Designing a helical minibinder for an ArsR family regulator

A greasy protein surface bordered by charges poses a double chemical problem. A binder has to cover the nonpolar side chains closely enough to exclude water, while giving partners to the polar groups that it brushes against along the way. Our example is an ArsR family transcriptional regulator from Anaerolineales, possibly a single domain of the full protein. Its largely helical site presents leucines and phenylalanines with arginines and glutamates nearby.

The target sequence is: METHQIDTLVAFLQAAGQRERLHILGILAESTSSVPELARRMDLRETAVIKHLNRLKRAALVQETAPYTYQLIQNALEQMNRTVFHRGDSQNKETLRQRVLRHYTDGSRLKILPENEEELKEIAGWLSELFEEGTPYPEKEVNERVQQIHPDYAEMRRLMIDFGCMTRSRGIYQKVAKPQ

The starting design, a minibinder of 76 residues, is: MDDDEDDDLSPDELLERIQVFLEFLERNGMDVDVVAELREAVDNADDEESLLKVIKAVFKPFYEFFTSAARRRRRR

A model of the two together, with the target as the first chain:
Amino acid sequence: METHQIDTLVAFLQAAGQRERLHILGILAESTSSVPELARRMDLRETAVIKHLNRLKRAALVQETAPYTYQLIQNALEQMNRTVFHRGDSQNKETLRQRVLRHYTDGSRLKILPENEEELKEIAGWLSELFEEGTPYPEKEVNERVQQIHPDYAEMRRLMIDFGCMTRSRGIYQKVAKPQ
Amino acid sequence: MDDDEDDDLSPDELLERIQVFLEFLERNGMDVDVVAELREAVDNADDEESLLKVIKAVFKPFYEFFTSAARRRRRR
Repeated sequence: METHQIDTLVAFLQAAGQRERLHILGILAESTSSVPELARRMDLRETAVIKHLNRLKRAALVQETAPYTYQLIQNALEQMNRTVFHRGDSQNKETLRQRVLRHYTDGSRLKILPENEEELKEIAGWLSELFEEGTPYPEKEVNERVQQIHPDYAEMRRLMIDFGCMTRSRGIYQKVAKPQ
Repeated sequence: MDDDEDDDLSPDELLERIQVFLEFLERNGMDVDVVAELREAVDNADDEESLLKVIKAVFKPFYEFFTSAARRRRRR
């Protein structure tokens, strides 16, 4: 088992390997939920729920879609599954995408925006993974998802459009099936 | 301040967390025989290779549980 597979599994156990945090993940797998709703369902104080959510957010498992409202990050478990069960890299040990994500993100948030167009294209593609193909999204929902990644959601929307990862018509966004 | 005990886990602490995952899966309807096999594998993990194998074996059913939960959301 390669080091990055081990690191991925251990990080997951560190964040999610606690009864309350697993319970939160189970609730969020079924539906987006607010802090008050989670606190009520779990019989916990809201402050305790917020601490758990912050830990899960640091681990890139959940994201805030509106004030005090959280959802699973749509591709988080899929990315982990690919990392864990992917056979070793038979071509390059690290793709451009992997390098860009390692340098410019902390797993769930964009720390620094690249200046290089090639690297920006990779960031745009990564942002578009927040969305499903064929599903229309109102601009507000796009903003809410992207805002958890970077505060300048308008710039992030423009990146996805400019690099062909999403299209927009009358304020409705849609993920492109074959990004350019 | 966050609880630092989540970081830098020893192998024994990782095994304890795996037991939490198994409990969660059992409560959420995983086959009792599959859980029992995984628990036995956890109990018999005595070196790094066997520990990593168990961690990987537990992660797959956990991932499948969340995939199943996503399908249940689609019914709504």

Every structure and binding outcome here comes from computation, and none has been measured.

The binder begins by laying its first and third helices across the site. From the first, Phe21 meets the target's Phe12, Leu13 and Leu22. From the third, Ile55, Phe59 and Phe62 cover a patch that includes the target's Leu9, Phe12 and Leu13. Each variant is compared with the parent sequence, meaning the best design found up to that point.

The T67R variant is predicted to bind the target more tightly than the parent sequence. Position 67 lies in the binder's third helix, where neither the old threonine nor the new arginine makes a steady contact with the target. The contacts therefore do not explain the gain. Arginine generally suits a helix better than the beta-branched threonine does, and the target's Glu78 offers a negative charge in the vicinity, but both explanations are conjecture. T67R is carried forward.

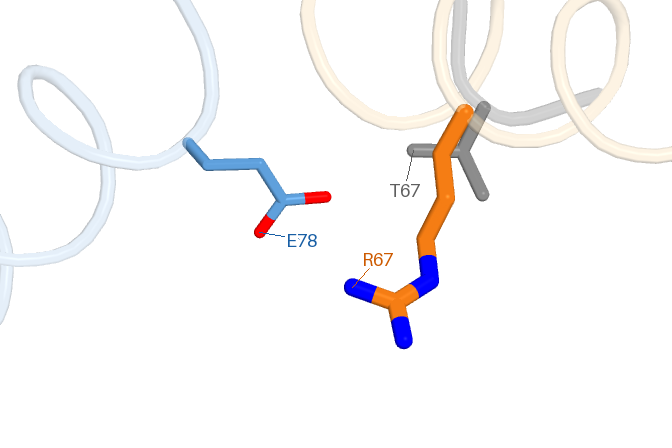
T67R and the target's Glu78, with the old side chain in gray, the new one in orange and target residues in blue. Each close-up shows one of several predicted models, with close polar atoms joined by dashes; some don't hold up in repeat predictions, and the text doesn't count them.

F66V improves predicted binding. In the binder's third helix, Phe66 spreads over the target's Leu25, Gly26, Ala29, Leu72 and Leu77, whereas the smaller valine reaches only Ala29 and Leu77. Its neighbors, however, gain ground: the binder's Phe62 now meets Leu25 and Leu77, and its Ala69 meets Glu30, although its Leu14 slips away from the target's Leu13. A reasonable inference is that the bulky ring keeps the rest of the helix from settling. A side chain can touch a great deal of the target and still fit the interface poorly. F66V joins the parent sequence.

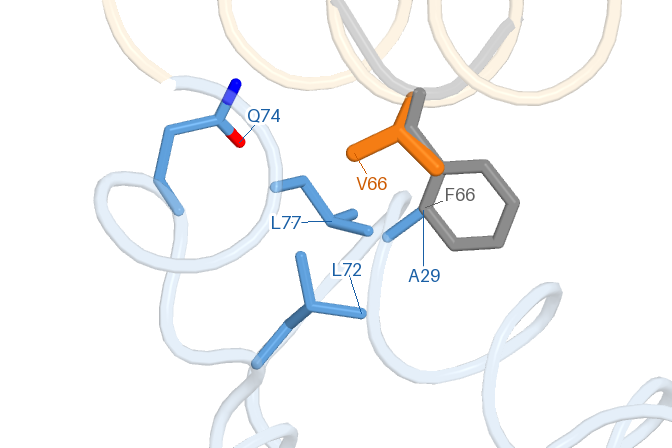
F66V with the target's Ala29, Leu72, Gln74 and Leu77, the old binder superimposed on the new pose.

The mutation A70R is predicted to reduce affinity. Ala70, in the third helix, only grazes the target's Ala29 and Gln74. Arginine lies against Gln74 and donates a hydrogen bond to its backbone, which taken alone looks attractive. But the binder's Ala69 loses contact with the target's Glu30, and its Arg72 loses a salt bridge to the same glutamate. Accommodating the long side chain apparently costs more than the new bond returns, and the parent keeps alanine.

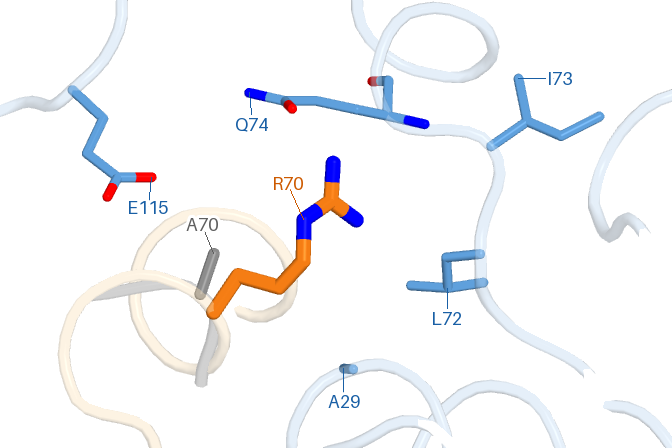
A70R among the target's Ala29, Leu72, Ile73, Gln74 and Glu115.

As a variant of the parent sequence, L52I is expected to be about an equally effective binder. Leu52, toward the start of the third helix, rests against the target's Ile6, and isoleucine touches Met1 as well. The two isomers offer similar amounts of nonpolar surface, and this edge of the site seems indifferent to where the chain branches. The parent is unchanged.

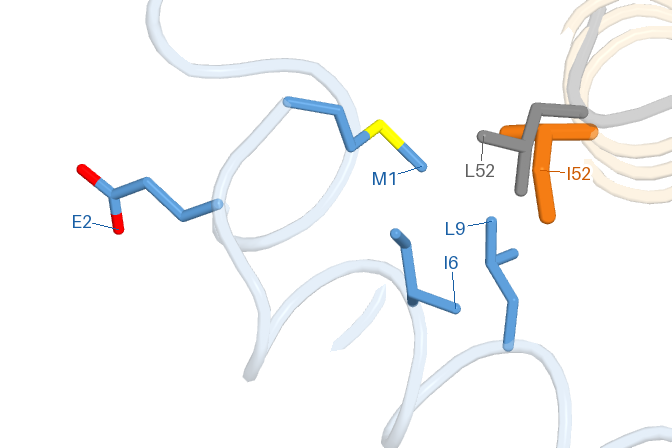
L52I beside the target's Met1, Glu2, Ile6 and Leu9.

The R72D variant binds less tightly than the parent in the prediction. Arg72, near the far end of the third helix, forms a salt bridge with the target's Glu30. Aspartate is short and carries the same charge as the glutamate, and it makes no steady contact. The binder's Lys56 picks up the target's Met1 elsewhere, but the lost ion pair probably matters more. Arg72 stays.

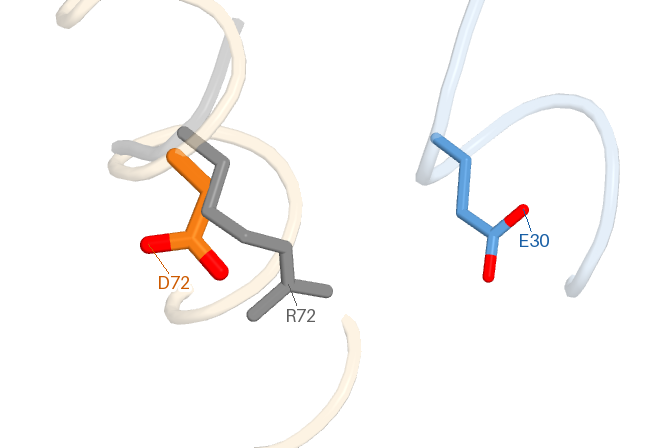
R72D and the target's Glu30.

R71Y impairs predicted binding. Neither arginine nor tyrosine at this third-helix position holds a steady contact with the target, and the one change elsewhere is that the binder's Lys56 again reaches Met1. The contacts leave this result unexplained. Removing a positive charge could matter at longer range, though that is only a possibility. The mutation is dropped.

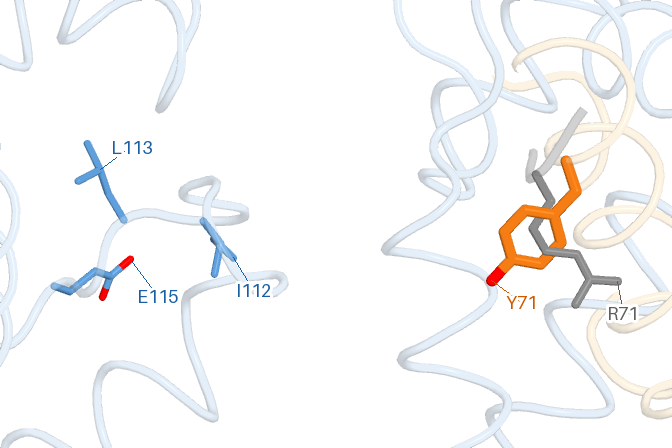
R71Y with the target's Ile112, Leu113 and Glu115.

For E48K, the computed effect on affinity is about neutral. This position in the binder's third helix has no steady target contact with either charge, so the reversal neither makes nor breaks an ion pair across the interface. A new contact between the binder's Lys56 and the target's Leu9 brings no evident benefit, and the parent keeps glutamate.

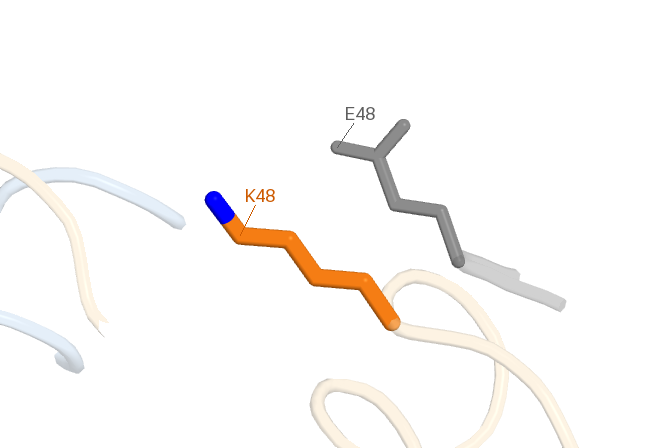
E48K, with the old binder superimposed on the new pose and no target residue near enough to draw.

Relative to the parent, R72L is predicted to be a much weaker binder. Leucine cannot replace the salt bridge to the target's Glu30 and finds no steady contact of its own. Farther off, the binder's Arg17 loses its packing against Leu13, while its Asp6 gains a salt bridge with the target's Arg55. Compare this with R72D. Since an uncharged replacement also loses, repulsion cannot be the whole explanation, and the common factor is the missing arginine and its ion pair. Why leucine fares worse than aspartate is unclear. The parent again retains Arg72.

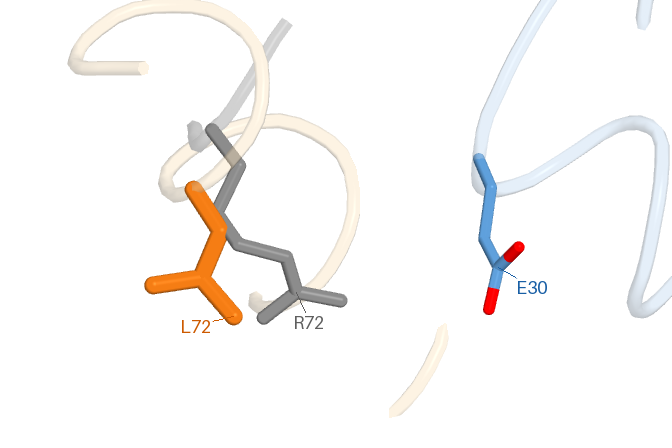
R72L and the target's Glu30.

The R73I variant is modelled as binding far less tightly than the parent. Arg73, also in the third helix, donates a hydrogen bond to the backbone of the target's Ala29 and lies along Glu30 and Ser31. Isoleucine keeps only the contact with Glu30. Ala29 sits near the end of a target helix, where backbone carbonyls commonly lack partners, and a hydrocarbon side chain has no donor to offer them. The loss of that bond and of arginine's reach plausibly accounts for the drop. Arg73 is kept.

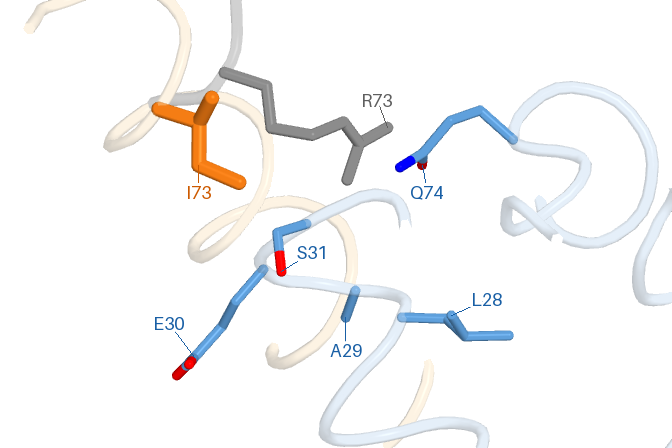
R73I with the target's Leu28, Ala29, Glu30, Ser31 and Gln74.

A69W greatly impairs predicted binding. In the parent, the methyl group of Ala69 tucks the third helix against the target's Ala29 and Glu30. With tryptophan, the complex cannot be placed with confidence, so there are no new contacts to interpret. Most likely an indole ring cannot fit where the two backbones approach so closely. Alanine remains.

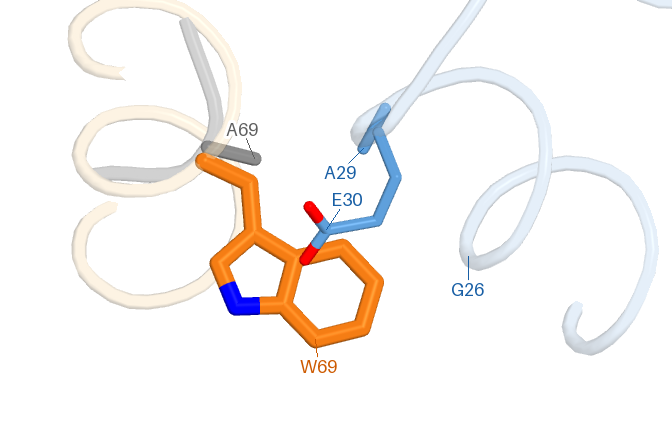
A69W superimposed on the earlier design's pose, with the target's Gly26, Ala29 and Glu30.

The mutation L14Y is predicted to leave affinity about where it is. Leu14, in the binder's first helix, makes only glancing contact with the target's Leu13, while tyrosine lies against both Val10 and Leu13. There is evidently room for a ring, but covering more of this margin brings no clear return. The parent keeps leucine.

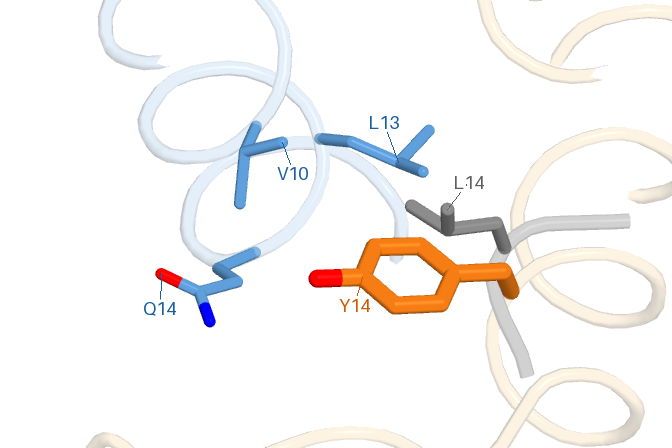
L14Y beside the target's Val10, Leu13 and Gln14.

As a variant of the parent sequence, Y63V is a stronger predicted binder. Tyr63, in the third helix, covers the target's Leu77, Glu78 and Asn81, and valine touches only Asn81. With the ring gone, the binder's Arg67 forms a salt bridge with Glu78. The binder's Val66 also trades Ala29 for Gln74, and its Asp6 pairs with the target's Arg55. The tyrosine may have been standing between Arg67, one helical turn away, and the glutamate. If so, the arginine introduced earlier acquires a direct role only once its neighbor shrinks. Y63V is carried forward.

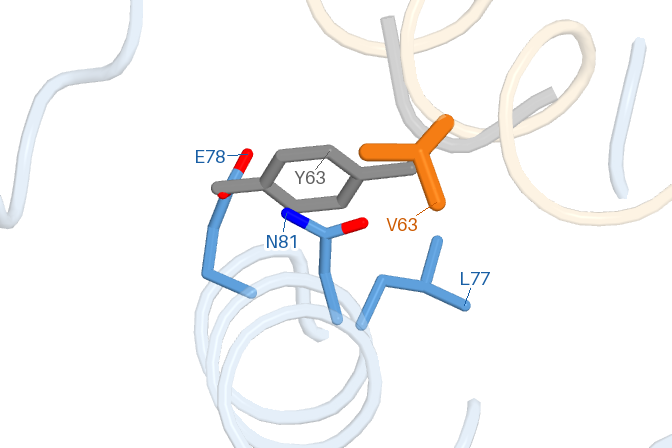
Y63V with the target's Leu77, Glu78 and Asn81.

The A70R variant of this new parent is predicted to bind less tightly. Arginine again turns the alanine's light touch on the target's Ala29 and Gln74 into packing and a hydrogen bond with Gln74. This time the binder's Val66 regains Ala29, but its Arg73 loses the hydrogen bond to that residue's backbone. In both backgrounds, then, arginine at 70 gains a bond while a neighboring arginine loses one, which suggests that it unsettles the hold on Ala29 and Glu30. Ala70 stays.

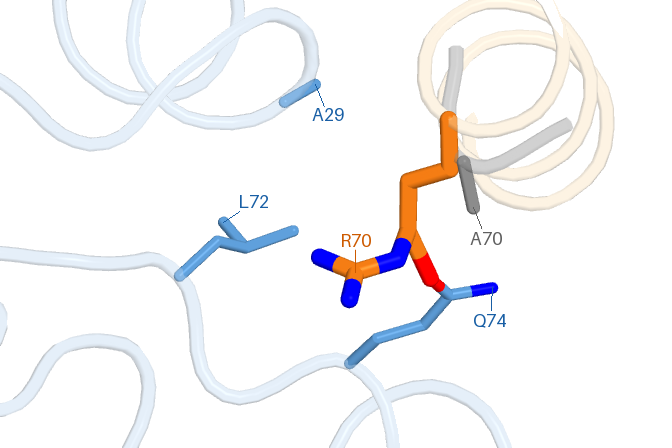
A70R with the target's Ala29, Leu72 and Gln74.

V20I makes little difference to predicted binding. Val20, in the first helix, lies against the target's Gln18 and Arg19, and isoleucine extends that contact to Gly17. One more carbon against this rather polar stretch probably buries too little to matter, and valine is retained.

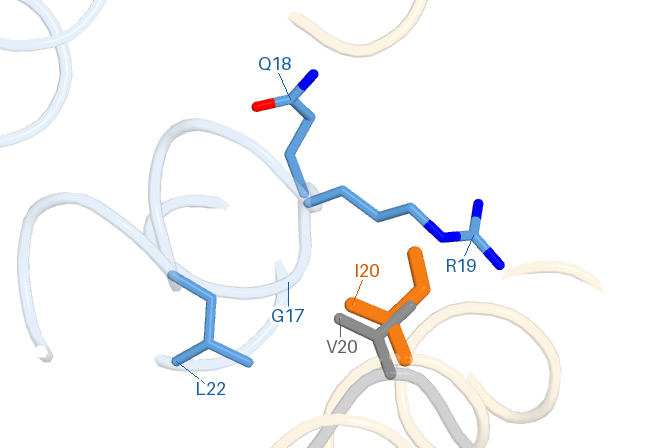
V20I against the target's Gly17, Gln18, Arg19 and Leu22.

The predicted effect of D7G on affinity is about neutral. Asp7 belongs to the acidic loop at the binder's N-terminus. Although it pairs with the target's Arg55 in the starting design, in the present parent it merely brushes Gln14, and Asp6 holds that arginine. Glycine makes no steady contact, but there seems to be little to lose. The parent is unchanged.

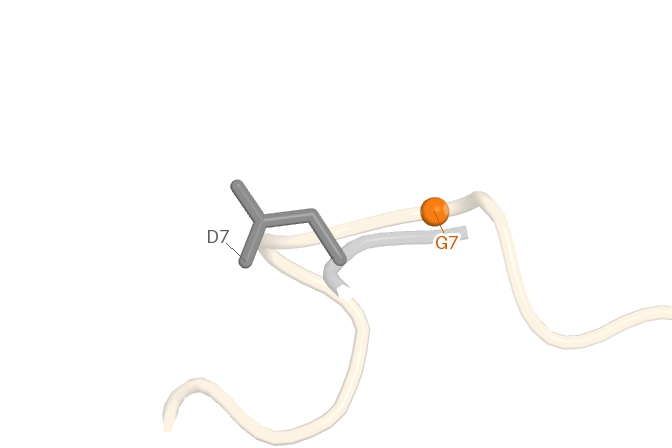
D7G, with the old binder superimposed on the new pose and no target residue close enough to show.

The best design overall carries T67R, F66V and Y63V. It is predicted to bind far better than the starting design, and its interface is modelled with confidence.

Its sequence is: MDDDEDDDLSPDELLERIQVFLEFLERNGMDVDVVAELREAVDNADDEESLLKVIKAVFKPFVEFVRSAARRRRRR

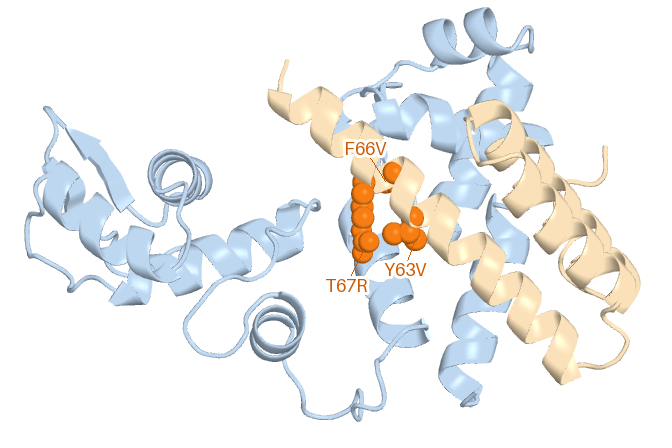
The final complex, with the target in pale blue, the binder in pale orange and the side chains that differ from the start as orange spheres.

For this target, the predictions favor a nonpolar center held in place by charged side chains. The binder's Phe21, Phe24, Ile55, Phe59 and Phe62 cover the surface formed by the target's Leu9, Phe12, Leu13, Leu22, Leu25 and Phe85. At one border, the binder's Arg17 bonds to the backbone of Leu13 and Gln14, its Glu23 pairs with Arg19, and its Asp6 pairs with Arg21 and Arg55. None of these binder positions is varied here, so their importance is inferred from contacts alone.

Along the later part of the third helix, the predictions favor compact side chains facing the target: valine over the aromatic rings at 63 and 66, and alanine at 69 and 70. Around them they favor arginine, at 67 for the target's Glu78, at 72 for Glu30, at 73 for the backbone of Ala29, and at 71 for reasons the contacts do not reveal. The substitutions tried at 7, 14, 20, 48 and 52 change little. The changes to avoid are adding bulk at 69 or 70 and giving up the arginines at 71 to 73, and any new contact should be weighed against what it costs its neighbors.